The surface this nanobody covers, on a colicin immunity protein from Psychrobacter, is mostly helical, with greasy side chains set among polar and acidic ones. Binding effects here are computed, read from predicted models of the complex, and neither structures nor outcomes are measured.

Target: MNELIKAELLELRRHILADYQPTKVSIQAMKFLLDYSNEIPYELQSDLHSLIAMDMDEFILPQEECIKIIDRLIAWRS

Starting nanobody: QVQLQESGGGLVQPGGSLRLSCSASGSISRVPIMGWYRQALGKQRELVANIVRSGNPIYIDSVKGRFTISRDNAKNMVYLQMNSLKPEDTAVYFCNALIDLSAGGRDFDMYWGQGTQVTVSS

Residues are numbered sequentially along each chain, without an antibody scheme. Every mutation is in the nanobody, and each candidate is compared with the working design, the best so far.

## Candidate 1: position 29

Ser29→Phe is disfavored by the calculation. This CDR1 serine has no steady contact with the target, and the mutant yields no reliable model of the complex, so the contacts offer no explanation.

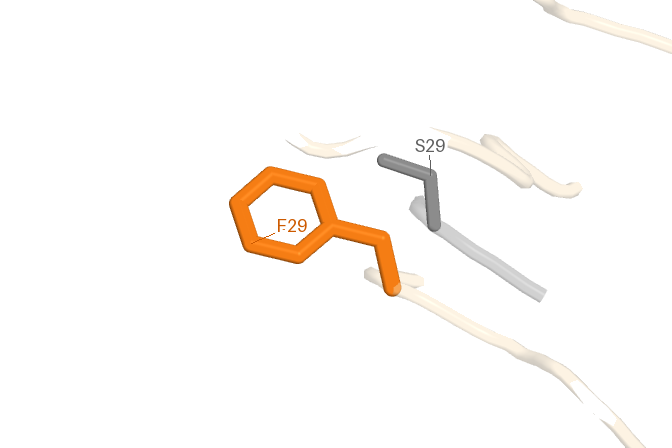
Ser29→Phe, with the old side chain gray and the new one orange; target residues, blue in these close-ups, are too distant to be drawn. Only one of the repeated predictions is pictured each time, with dashes for its possible hydrogen bonds; a bond that most other predictions lack is treated as absent in the text.

## Candidate 2: position 59

With Tyr59→Ile, predicted binding is reduced. The CDR2 tyrosine only grazes the target's Leu34, and the mutant cannot be placed with confidence. The ring may matter more for supporting the nanobody's own structure.

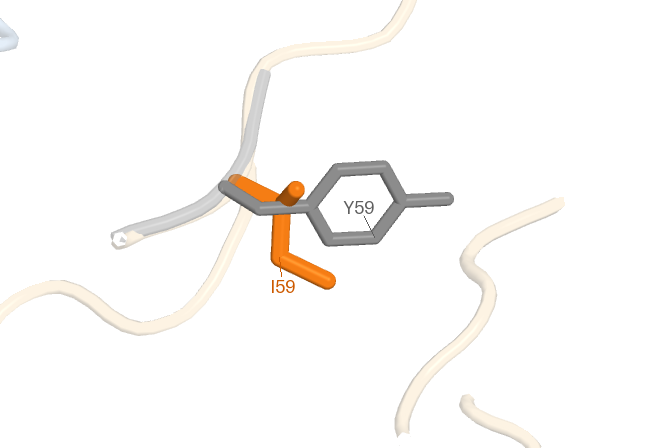
Tyr59→Ile, laid onto the earlier design's pose, with no target residue close enough to draw.

## Candidate 3: positions 58, 96 and 106

Ile58→Val/Asn96→Asp/Arg106→Lys is computed to be unfavorable. Beforehand, Ile58 in CDR2 rests on the target's Met30 and Leu34. In CDR3, Asn96 brushes target His49 and Arg106 hydrogen-bonds to the backbone of target Ile60. The new complex is uncertain, and no single mutation can be blamed.

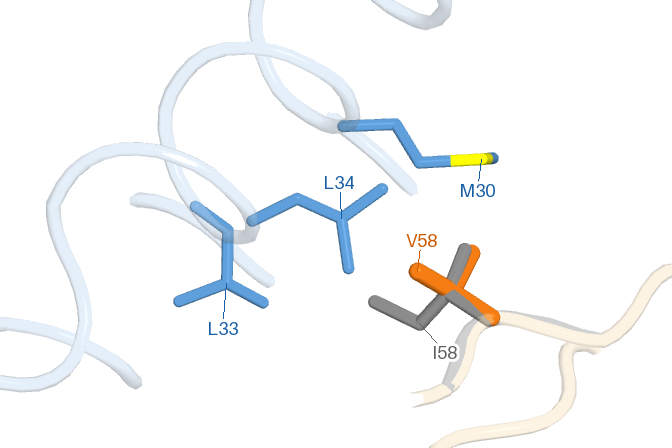
Ile58→Val, laid onto the earlier design's pose, beside target Met30, Leu33 and Leu34.

## Candidate 4: position 32

Pro32→Lys reduces predicted binding. The CDR1 proline sits against the target's Ala53 and Phe59, whereas the lysine version finds no dependable pose. A long, charged side chain is probably a poor match for this nonpolar spot.

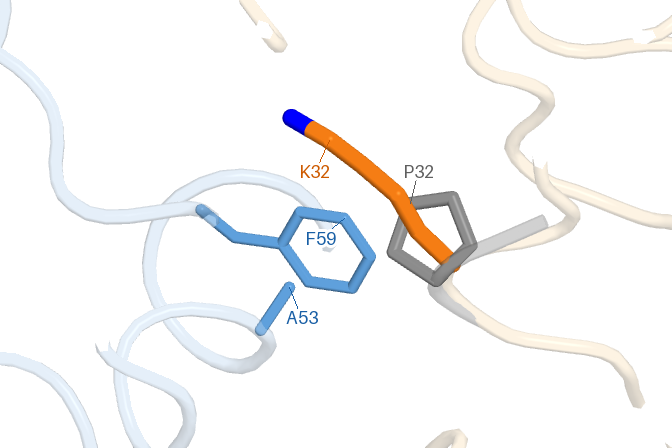
Pro32→Lys beside target Ala53 and Phe59.

## Candidate 5: positions 30, 52 and 106

The calculation disfavors Arg30→Lys/Val52→Ile/Arg106→Tyr. All three original residues touch the target: Arg30 in CDR1 leans on Phe59, Val52 in CDR2 on Asp55, and Arg106 bonds to the Ile60 backbone. With no trustworthy model of the mutant, their effects cannot be separated.

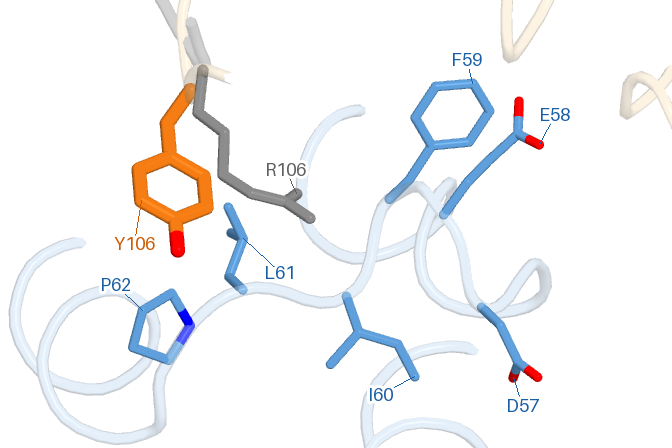
Arg106→Tyr beside the target stretch from Asp57 to Pro62.

## Candidate 6: position 58

Ile58→Val on its own improves predicted binding. Valine, one carbon smaller, keeps the contacts with target Met30 and Leu34. Elsewhere, the nanobody's Arg30 and Pro32 now reach target Met56, and its Ile60 meets target Leu34, as though the trim lets the proteins settle closer.

Val58 enters the working design. The loss in candidate 3 therefore seems to involve Asn96→Asp, Arg106→Lys or both.

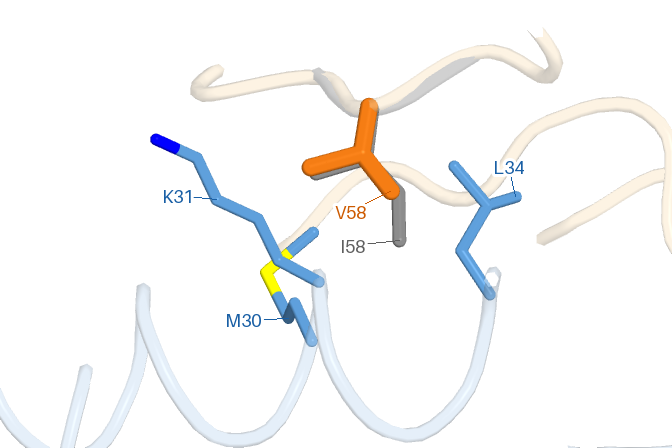
Ile58→Val, with the old binder laid onto the new pose, beside target Met30, Lys31 and Leu34.

## Candidate 7: position 54

Ser54→Leu is strongly disfavored. This CDR2 serine hydrogen-bonds to the target's Asp55 through both backbone and side chain. Leucine has no hydroxyl to offer and brings greasy bulk up to a carboxylate, which may be why no convincing complex emerges.

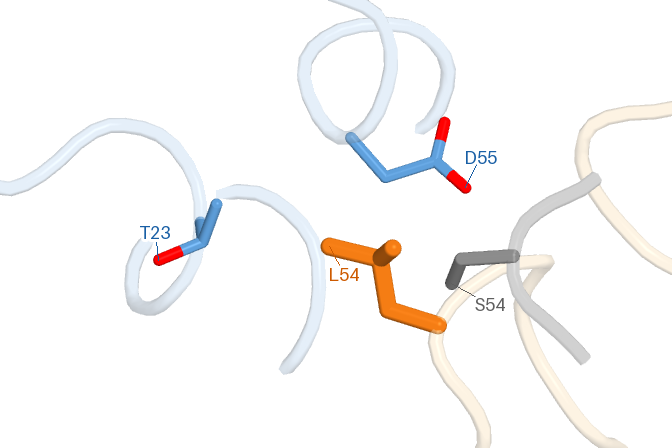
Ser54→Leu beside target Thr23 and Asp55.

## Candidate 8: position 32

Predicted binding falls sharply with Pro32→Ala. The proline now nestles against target Ala53, Met56 and Phe59, while the alanine mutant has no reliable placement. Since both a larger and a smaller residue lose, proline's ring probably supplies a close fit, a stiffer loop or both.

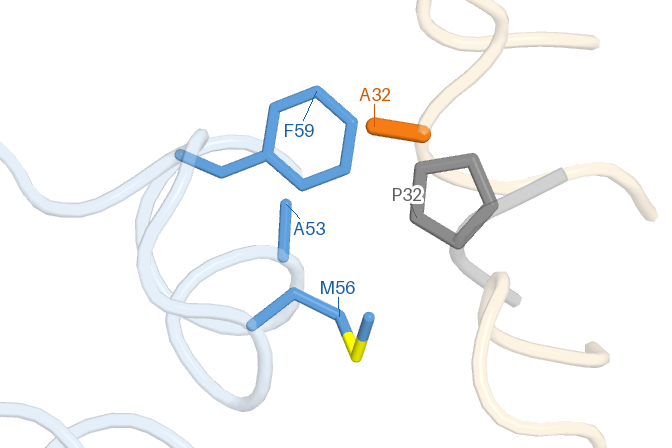
Pro32→Ala beside target Ala53, Met56 and Phe59.

## Candidate 9: position 53

Arg53→Val is favored by the calculation. Like the arginine, the valine lies against the target's Met56, and this CDR2 position now also makes a backbone hydrogen bond to target Asp55. A compact hydrophobic residue plausibly suits the methionine while helping the backbone line up with the aspartate. Val53 is carried forward.

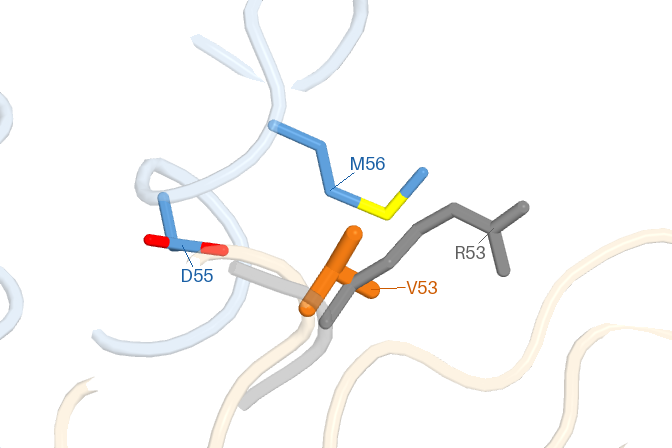
Arg53→Val beside target Asp55 and Met56.

## Candidate 10: positions 52, 105 and 108

Val52→Ile/Gly105→Ser/Phe108→Leu is computed to be highly unfavorable. In the working design, Val52 fits against target Met30 and Asp55. In CDR3, Gly105 skims target Phe59 and Phe108 covers target Ala53 and Phe59. The mutant's pose is unresolved. Val52→Ile also appears in candidate 5, making it a suspect without isolating it.

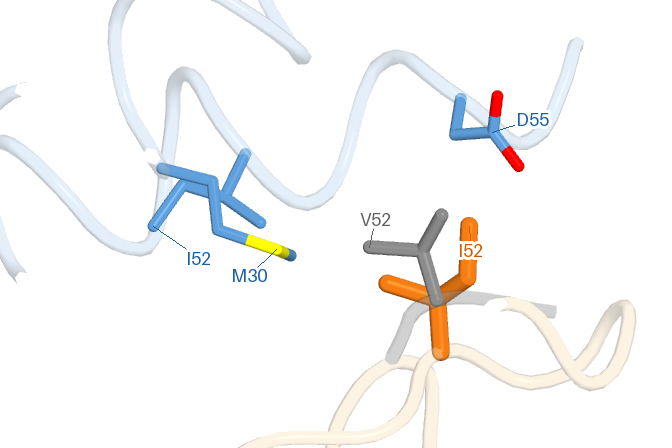
Val52→Ile beside target Met30, Ile52 and Asp55.

## Candidate 11: position 100

For Asp100→Val, predicted binding is improved. Both residues at this CDR3 position only brush the target's Phe59, and Arg106 actually gives up its current contacts with target Leu61 and the backbones of target Ser50 and Phe59. The contacts do not explain the gain, though removing a negative charge near an aromatic ring on an acidic target could help. The working design takes Val100.

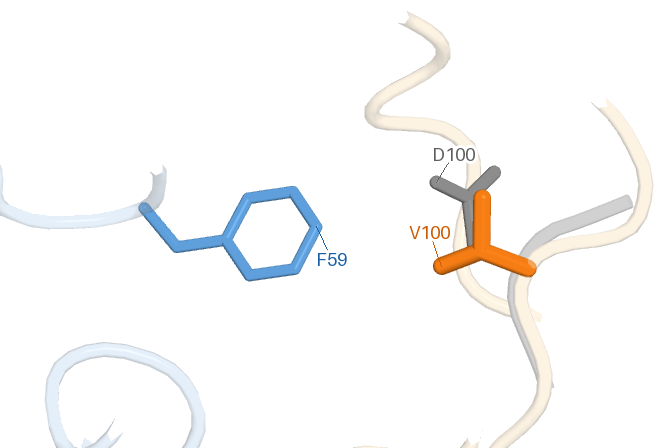
Asp100→Val beside target Phe59.

## Candidate 12: positions 33, 56 and 108

The calculation favors Ile33→Leu/Asn56→Arg/Phe108→Leu. In CDR1, Leu33 keeps the contact with target Ile52, and in CDR3, Leu108 still covers target Ala53 and Phe59. In CDR2, Asn56 only grazes target Ile27, Met30 and Asp55, whereas the longer arginine lies properly against Ile27. Arg106 also gains a hydrogen bond to the backbone of target Glu58.

All three mutations are kept and share the credit. Leucine at 108, also part of candidate 10, is evidently acceptable in this company.

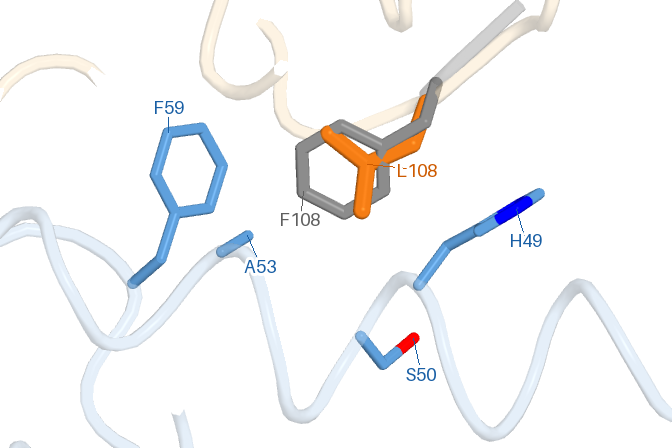
Phe108→Leu beside target His49, Ser50, Ala53 and Phe59.

## Candidate 13: position 33

Leu33→Met leaves predicted binding essentially unchanged. Methionine meets the target's Ile52 just as leucine does, suggesting that this site accepts several mid-sized hydrophobic shapes. The working design retains Leu33.

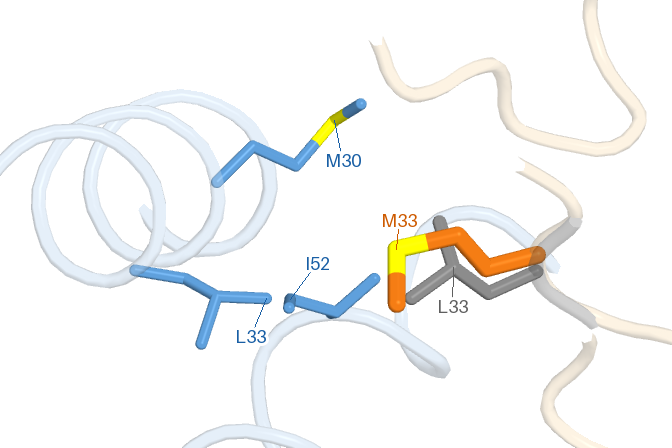
Leu33→Met beside target Met30, Leu33 and Ile52.

## Candidate 14: position 54

With Ser54→Asp, predicted binding is greatly reduced. The serine's hydrogen bonds to target Asp55 give way to a complex that cannot be modelled confidently. Aspartate would set one negative charge against another, and like leucine it lacks the small hydroxyl donor that this site appears to need.

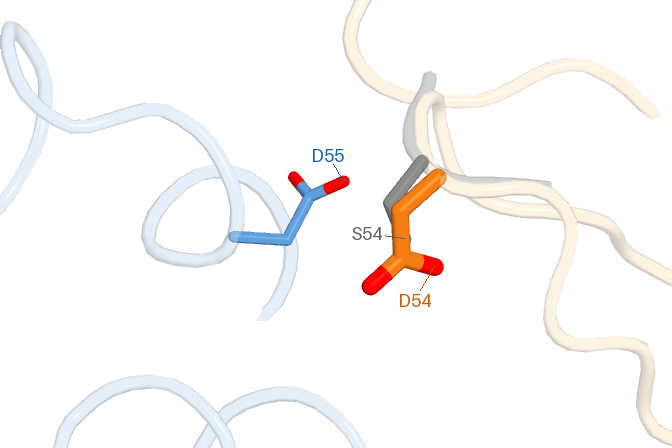
Ser54→Asp beside target Asp55.

## Candidate 15: position 29

Ser29→Phe, now in the updated background, is computed to be about neutral. Where serine has no steady partner, the ring just reaches target Glu58. Leu108 picks up target Ser50, while the framework's Arg45 loses a backbone hydrogen bond to target Asn38. Ser29 stays, and the contrast with candidate 1 shows that a mutation's predicted effect can depend on the surrounding design.

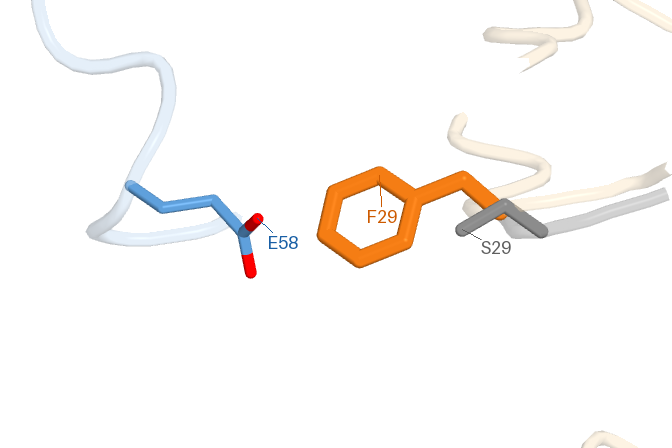
Ser29→Phe beside target Glu58.

## Candidate 16: position 30

Arg30→Gly is heavily disfavored by the calculation. The arginine lies along the target's Met56, Glu58 and Phe59 and forms a salt bridge with Glu58, while glycine keeps no steady contact. Losing both packing and charge pairing is the likely cost, perhaps with added loop flexibility.

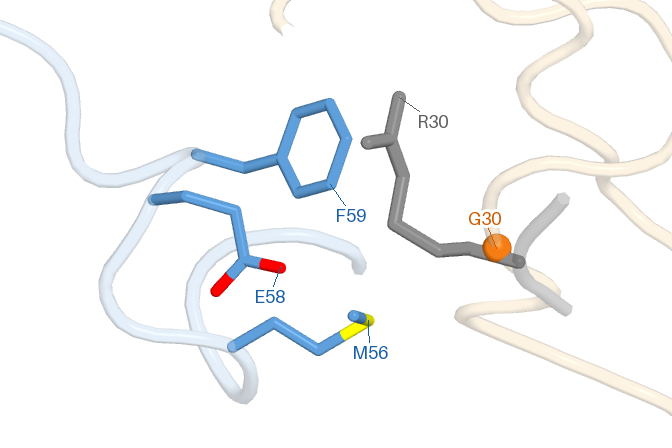
Arg30→Gly beside target Met56, Glu58 and Phe59.

## Candidate 17: positions 52, 105 and 108

Val52→Phe/Gly105→Asp/Leu108→Tyr brings a large drop in predicted binding, and no credible pose. It puts a big ring where valine meets target Met30 and Asp55, a charge where glycine skims target Phe59, and a polar-tipped ring where leucine covers target Ala53 and Phe59. Any of these could be responsible.

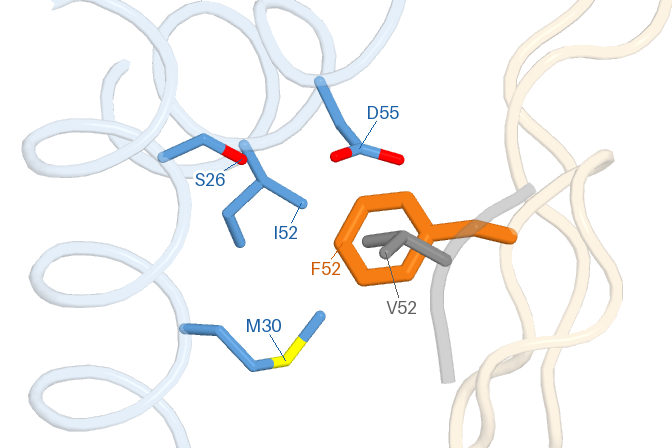
Val52→Phe beside target Ser26, Met30, Ile52 and Asp55.

## What this target wants

The best design overall is candidate 12, carrying Ile33→Leu/Arg53→Val/Asn56→Arg/Ile58→Val/Asp100→Val/Phe108→Leu. Its predicted binding is far better than the starting nanobody's, and its interface is modelled with confidence.

Final nanobody: QVQLQESGGGLVQPGGSLRLSCSASGSISRVPLMGWYRQALGKQRELVANIVVSGRPVYIDSVKGRFTISRDNAKNMVYLQMNSLKPEDTAVYFCNALIVLSAGGRDLDMYWGQGTQVTVSS

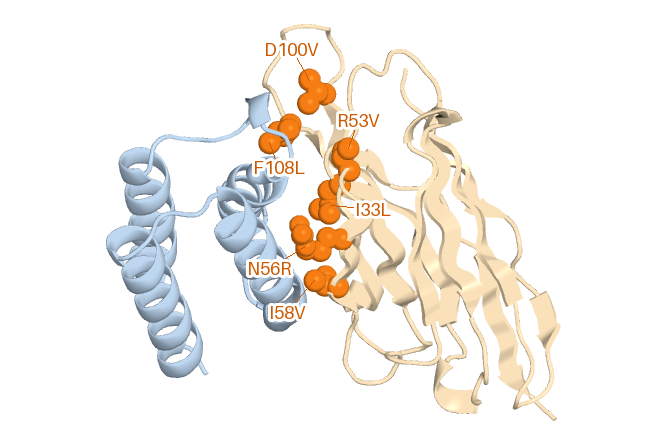
The whole final complex, with the target pale blue, the binder pale orange and the side chains that differ from the start as orange spheres.

The predictions favor compact nonpolar residues over the target's Ala53, Met56 and Phe59, supplied by the nanobody's Pro32, Val53, Val100 and Leu108. They also favor valine over isoleucine at 58, against target Met30, and accept leucine or methionine at 33, against target Ile52. The nanobody's Leu47 and Ile60 cover target Leu34, its Leu98 and Met110 cover target His49, and its Arg56 rests on target Ile27, though none of these is tested alone.

The target's acidic residues call for specific partners. Asp55 is best served in these models by the small hydroxyl of Ser54 and the CDR2 backbone, and Glu58 by the long, positive side chain of Arg30.

The calculations argue against lysine or alanine at nanobody position 32, leucine or aspartate at 54, glycine at 30 and isoleucine at 59. Replacing Val52, Gly105 or Arg106 also looks risky, although those changes are only ever disfavored in combination with others.